Client: Which surface of the target, a polymerase beta nucleotidyltransferase domain-containing protein, does this minibinder cover?

Target: MSFPKLSNFFEQQSDVCVAFLFGSRARGEAKASDWDFAVCFNGMPGSRLDDLARLERLRAALASVLSSREDCIDLVDLKRAPLNLCITVAEEGEILKGAETLELFRFYQRAWSLQEEFHFRKVNGL

Starting binder: MDEEEVIRALLSFFKESGEGNPYPRDYEEAADFFIVVLRKLLKLSDEELDEVMDELSPQLNDKQKRRLKRLIEAVRLERRQ

Predicted structure:
């Protein structure tokens, strides 16, 4: 499945180094109603609140590009996301920006390391 | 800024893109407005933040409620640094 319009959009977002589409639209489900995106921002993380403002700017821009309501756009900051979301994105996400980048490689390393730790604890009864 | 003013600002923010706004929504201005509201939220006590949540929730749909809850939690975490 291909999303060139979304890839072009994210290429214009200089503060975003990695972007994924995930969820029902990445899986190609016929009746998907929501858009699920996951991103990494460039550089050192800002304050939690600054990063939230960056996400809200993206939500508004994506709603415009997709002719959708902001309520139908879900955005995840991968550097702050909970374990289950990171694993979901790593397993089913469609890359929109950042293929072959160091930031993408580091994301996959983190996601797989967290998944291995979870399996280790479950097997050992921890 | 009092609690009522913060509530009105947040309600407007969550509904602005679909509320018949006479401007196109400018994403940079939306982000700037959001930062102003966040700074005002940082000045509210935890009890006042609970009141903001309680007063807004009946006026929001489920998706907006989740966004509000995430926002309030981020404000509380920012205080702890």
């Amino acid at each position: 499945m291909s999303f060139p319009k979304l890839s072009n959009f994210f290429e214009q977002q200089s503060d975003v180094c990695v972007a994924f589409l995930f969820g029902s639209r990445a899986r190609g489900e016929a009746k998907a109603s929501d858009w699920d995106f996951a991103v990494c921002f460039n550089g050192m993380p800002g304050s939690r609140l600054d990063d939230l403002a960056r996400l809200e700017r993206l939500r508004a821009a994506l709603a415009s590009v997709l002719s959708s309501r902001e309520d139908c756009i879900d955005l995840v900051d991968l550097k702050r996301a909970p374990l289950n979301l990171c694993i979901t994105v790593a397993e089913e996400g469609e890359i929109l920006k950042g293929a072959e980048t160091l930031e993408l490689f580091r994301f996959y390393q983190r996601a797989w390391s967290l998944q291995e730790e979870f399996h280790f604890r479950k097997v050992n009864g921890l | 800024m009092d609690e009522e003013e913060v509530i009105r600002a947040l309600l407007s923010f969550f509904k602005e893109s679909g509320e018949g706004n006479p401007y196109p929504r400018d994403y940079e201005e939306a982000a700037d407005f959001f930062i102003v509201v966040l700074r005002k939220l940082l000045k509210l006590s935890d009890e006042e933040l609970d009141e903001v949540m309680d007063e807004l929730s009946p006026q929001l749909n489920d998706k907006q409620k989740r966004r509000l809850k995430r926002l309030i939690e981020a404000v509380r975490l920012e205080r702890r640094q």

Consultant: A mostly helical face, running from the target's nonpolar L49, L52 and A53, past charged E56, R57 and R59, to acidic E70 and D71. The binder meets it mainly through helices 2 and 4. Every structure and outcome here is computed, and none is measured.

Client: What do the binder edits S17G and A31Q do?

Consultant: They bring a large predicted gain, and this mutant becomes the parent sequence. In helix 1, S17 rests against target E70, whereas G17 makes backbone-to-backbone hydrogen bonds with target E70 and D71, perhaps because glycine allows a closer approach. In helix 2, the longer Q31 lies against target A53 and R57, which alanine hardly reaches. Either edit could be responsible.

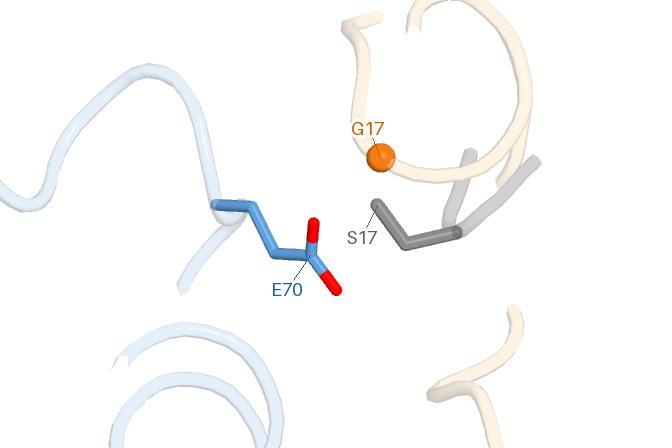
S17G beside target E70, with the old side chain gray, the new residue orange and the target blue. Dashes in these pictures mark polar contacts in a single prediction; the text counts only contacts that most of the models share.

Client: What about F13I with R67P?

Consultant: The modelled interface deteriorates sharply, leaving no reliable placement for the binder. In the parent sequence, F13 touches target E56, while R67 forms salt bridges with target E56 and D71. Proline removes that charge and may distort helix 4.

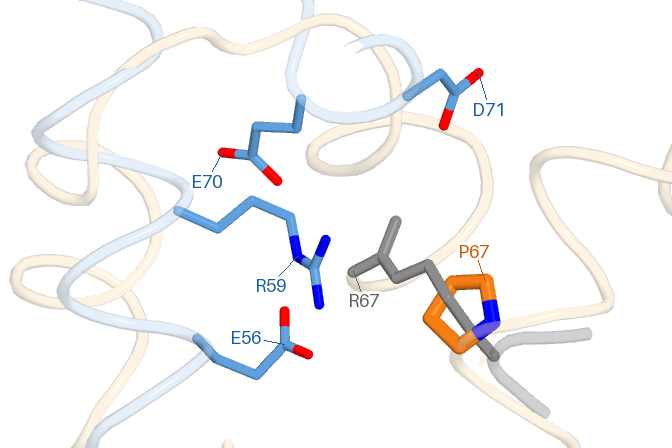
R67P overlaid on the parent pose, near target E56, R59, E70 and D71.

Client: And E19L with R67Q?

Consultant: A large predicted loss. Loop residue E19 normally leans on target R69, and neutral glutamine cannot reproduce R67's salt bridges. The mutant's own contacts are too uncertain to describe.

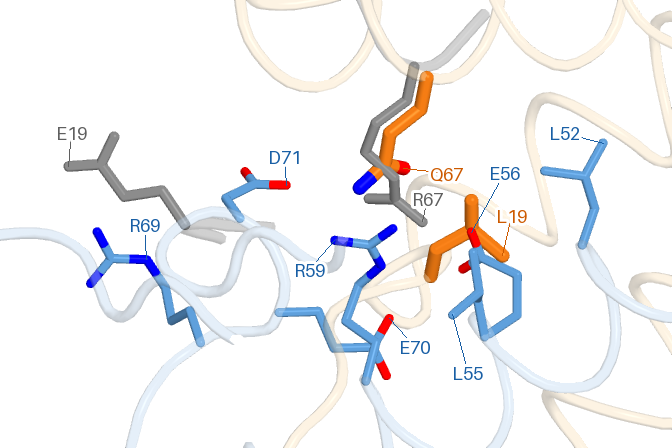
E19L and R67Q overlaid on the parent pose, near target E56, R69 and D71.

Client: How do K63L and E78F fare?

Consultant: They are far inferior by the score, with no dependable pose. Leucine cannot keep K63's salt bridge to target D34, and farther along helix 4, phenylalanine adds bulk where E78 meets target L49.

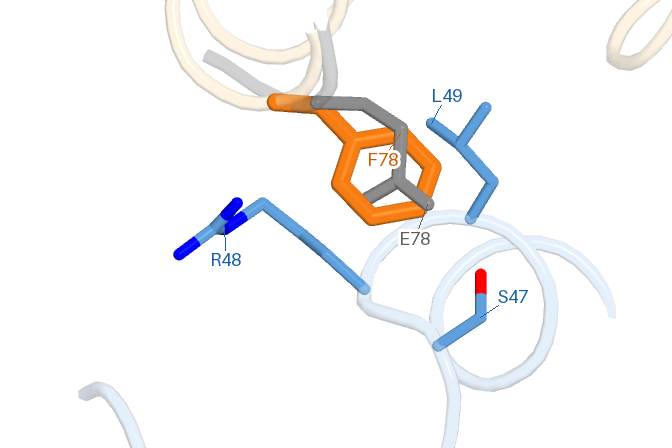
E78F overlaid on the parent pose, near target S47, R48 and L49.

Client: R25A together with E78T?

Consultant: That is computed to be strongly unfavorable, and the placement is unresolved. Alanine removes the loop charge that pairs with target E70, while the shorter threonine may not reach target L49.

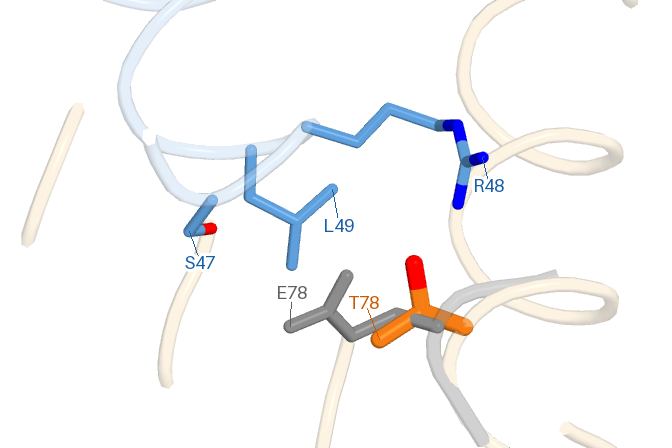
E78T overlaid on the parent pose, near target S47, R48 and L49.

Client: What happens with Q31M and A74I?

Consultant: The predicted loss is large, with no clear docking. Methionine replaces a polar amide beside target A53 and R57, and branched isoleucine may crowd the spot where A74 meets target R48.

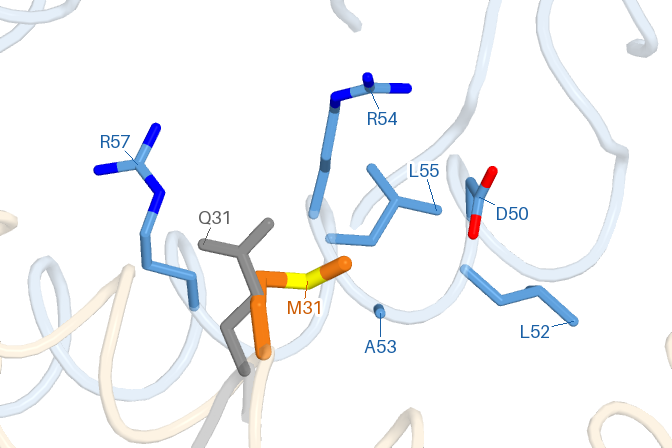
Q31M overlaid on the parent pose, near target A53 and R57.

Client: And G17A with R67M?

Consultant: This mutant is far inferior by the score and cannot be placed reliably. An added methyl might disturb G17's backbone bonds to target E70 and D71, and methionine offers the target's acids no countercharge.

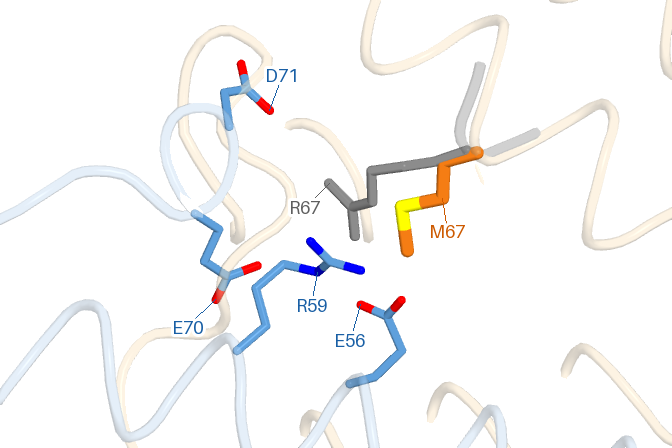
R67M overlaid on the parent pose, near target E56, R59, E70 and D71.

Client: What of F34R and E78Q?

Consultant: The modelled interface deteriorates greatly, and the pose is uncertain. F34, in helix 2, covers target L52, A53 and E56, a partly nonpolar patch that arginine may suit poorly. The edit beside target L49, E78Q, could also contribute.

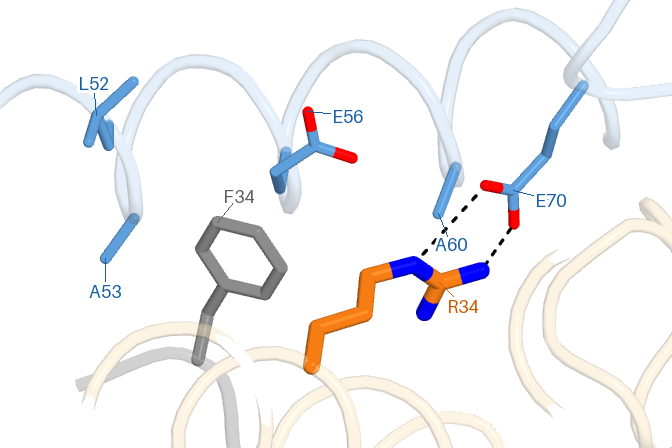
F34R with target L52, A53 and E56.

Client: R67Y with R70L?

Consultant: Another large predicted loss, without a trustworthy pose. Leucine removes a positive charge close to target R59, which might ease repulsion, but tyrosine gives up the salt bridges to target E56 and D71.

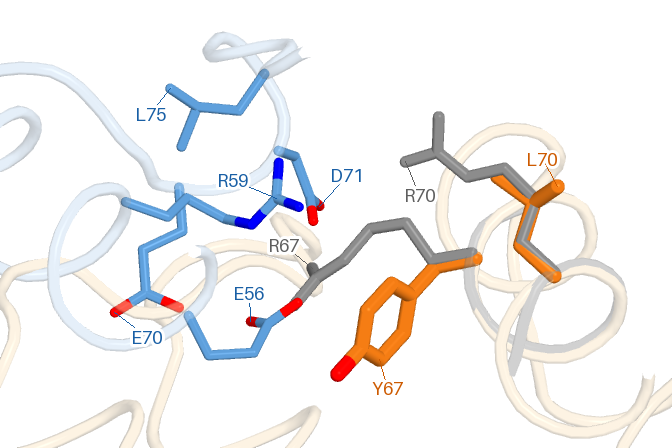
R67Y and R70L overlaid on the parent pose, near target E56, R59 and D71.

Client: How about P24H and R25A, both in a loop?

Consultant: They are computed to be highly unfavorable, with no settled placement. P24 only grazes target S64, while R25 pairs with target E70. Both R25A mutants fare badly, suggesting that this salt bridge matters, though neither isolates it.

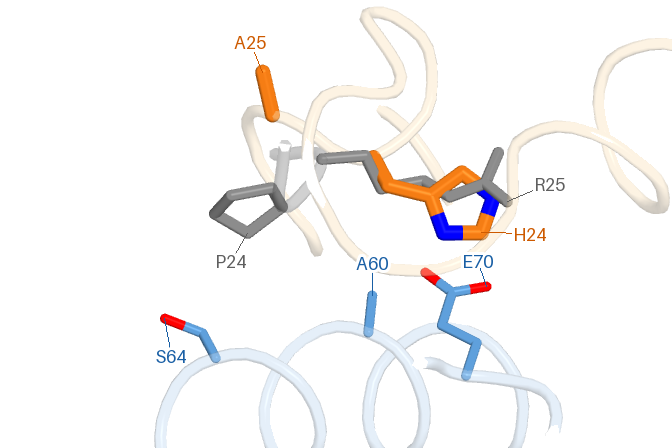
P24H and R25A overlaid on the parent pose, near target A60, S64 and E70.

Client: What does Y27P do alone?

Consultant: The modelled interface improves, and P27 joins the parent sequence. Proline sits against target R57, A60 and A61 just as tyrosine does, so the contacts do not explain the gain. Its compact, rigid ring may suit the beginning of helix 2.

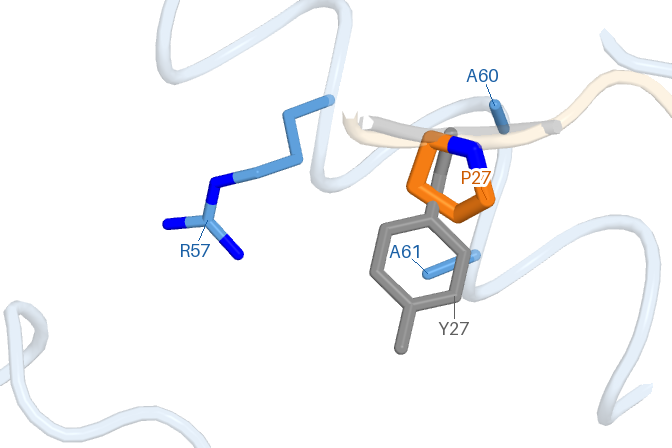
Y27P with target R57, A60 and A61.

Client: And E19A with R67E?

Consultant: A large predicted loss. A19 leaves target R69, and E67 loses the bridges to target E56 and D71, which probably repel it. Binder R25 picks up target E56, but G17's backbone bonds disappear, as does the hydrogen bond from binder N61 to target D71.

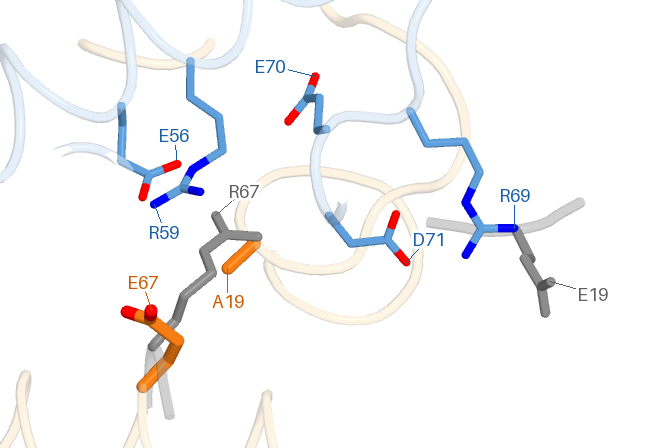
R67E and E19A with target E56, R59, R69 and D71.

Client: Q64R, in helix 4?

Consultant: It is inferior by the score. Arginine trades glutamine's hydrogen bond to target D71 for salt bridges with target E70 and D71. However, it approaches the target's positive R69, and binder G17 loses its backbone bonds, which may outweigh the new pairings.

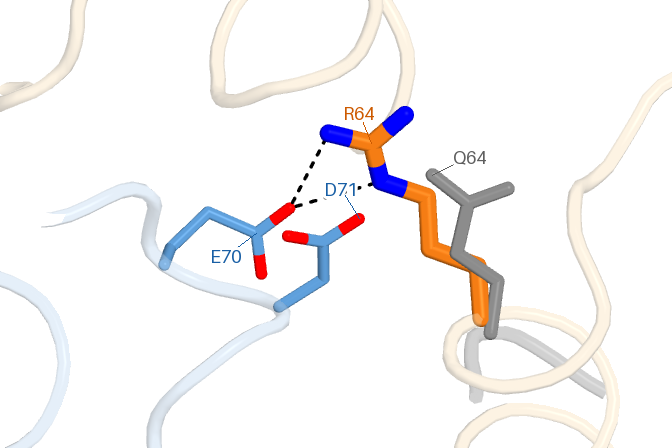
Q64R with target E70 and D71.

Client: What about E28D?

Consultant: The prediction is essentially unchanged, so the parent sequence stays. Glutamate in helix 2 only brushes target R57, and the shorter aspartate forms a salt bridge with it, to no evident benefit.

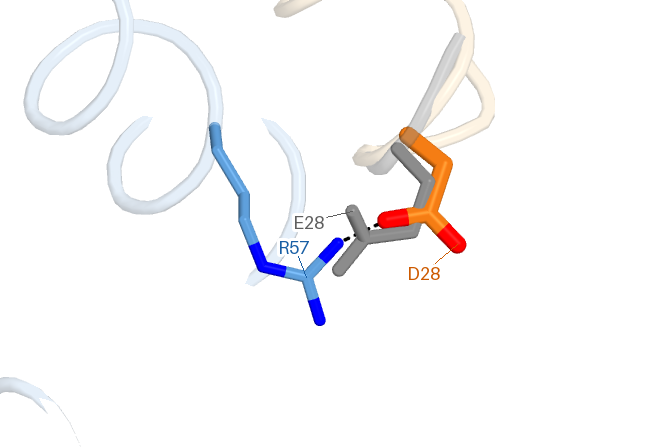
E28D with target R57.

Client: G18A with R25L?

Consultant: The pair is computed to be unfavorable. A18 loses glycine's faint contact with target R69 and D71, and L25 exchanges the bridge to target E70 for a glancing touch on target A60. Binder G17's backbone bonds also go, suggesting that the loop shifts.

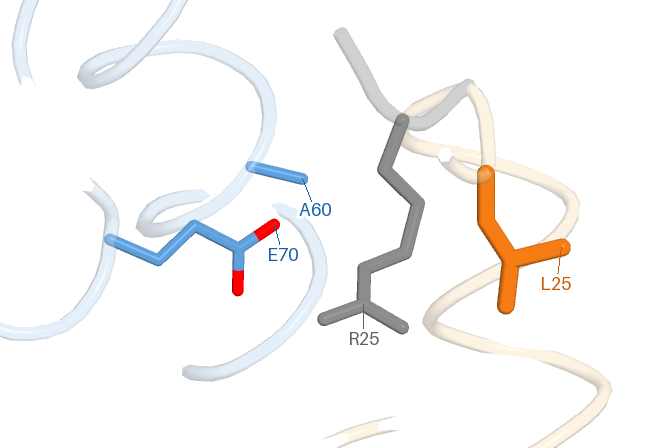
R25L with target A60 and E70.

Client: How do I35L and L38I fare?

Consultant: This mutant is superior by the score and becomes the parent sequence. In helix 2, position 35 still meets target A53 and position 38 target L49, so the altered branching may simply fit better. Elsewhere, binder K63 gains a hydrogen bond to the backbone of target D71, while binder R70 loses a bridge to target D74. Neither edit can be credited alone.

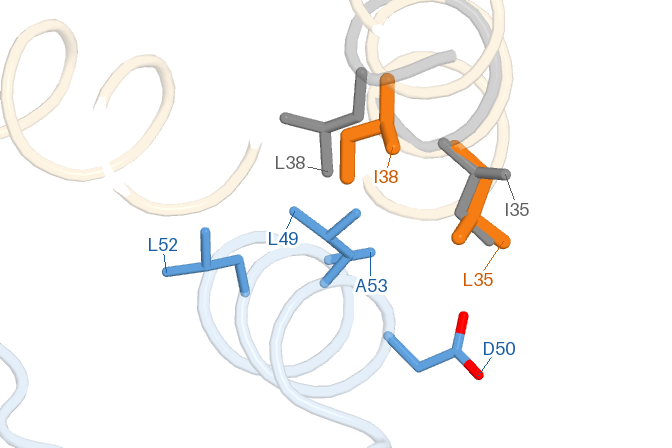
I35L and L38I with target L49, L52 and A53.

Client: And L77E?

Consultant: It is about level by the score and is not kept. Leucine in helix 4 lies against target R48, whereas glutamate forms a salt bridge with it, as does binder E73. Either chemistry seems acceptable here.

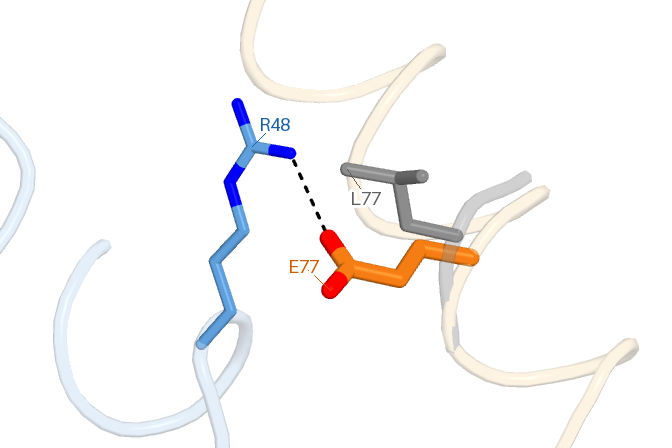
L77E with target R48.

Client: What about R67Q with L71W?

Consultant: The modelled interface deteriorates. Tryptophan reaches target L52 and E56, where leucine scarcely touches the former. Q67 stays against target R59 but lacks arginine's salt bridges, and binder K63 and Q64 lose their hydrogen bonds to target D71. The added packing apparently cannot compensate.

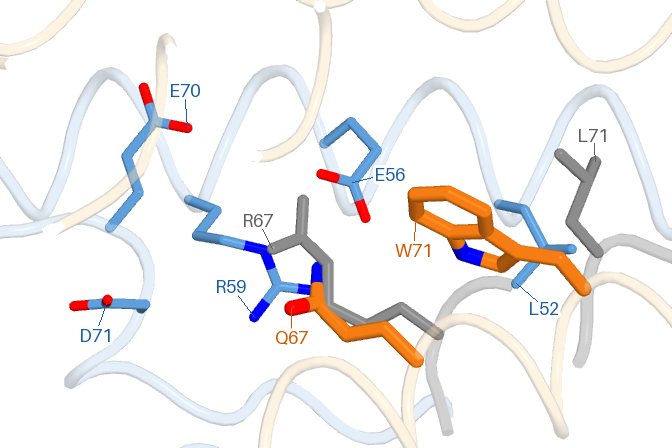
R67Q and L71W with target L52, E56, R59 and D71.

Client: G18S with L77E?

Consultant: The result is computed to be about neutral, and the parent sequence stands. Serine, like glycine, only skims target R69 and D71, and E77 again pairs with target R48. Binder K63 gains a bridge to target D74, while binder E19 leaves target R69.

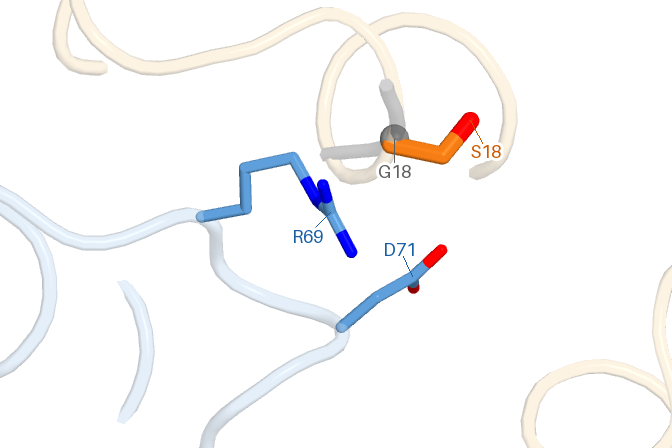
G18S with target R69 and D71.

Client: Which design comes out best overall?

Consultant: The one carrying S17G, Y27P, A31Q, I35L and L38I, a large predicted gain over the start, with a confidently modelled interface.

Final binder: MDEEEVIRALLSFFKEGGEGNPYPRDPEEAQDFFLVVIRKLLKLSDEELDEVMDELSPQLNDKQKRRLKRLIEAVRLERRQ

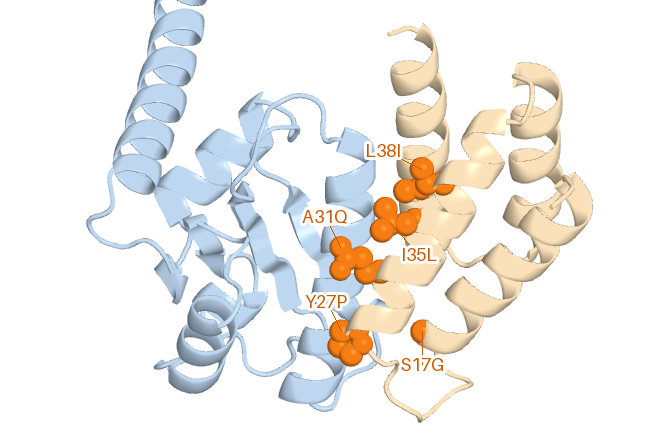
The final complex, with the target pale blue, the binder pale orange and the side chains that differ from the start as orange spheres.

Client: So what does this target want from a binder?

Consultant: The predictions favor nonpolar side chains at binder positions 34, 35, 38 and 42, over target L49, L52 and A53. Beside them, proline is preferred to tyrosine at 27, and glutamine at 31 both packs against and hydrogen-bonds to target R57.

Around the target's acids, they favor well-placed polar partners. Binder G17 bonds to the backbone of target E70 and D71, while binder N61 and Q64 hydrogen-bond to target D71. Positive charge comes from R25 for target E70, K63 for target D34, and R67 for target E56 and D71.

They argue against replacing R67 or R25: every such mutant is inferior, although each carries a second edit. Losing G17's backbone bonds also repeatedly accompanies a predicted loss. Extra salt bridges are no sure route to improvement, since those at binder positions 28 and 77 change little, and arginine at 64 is computed to be unfavorable.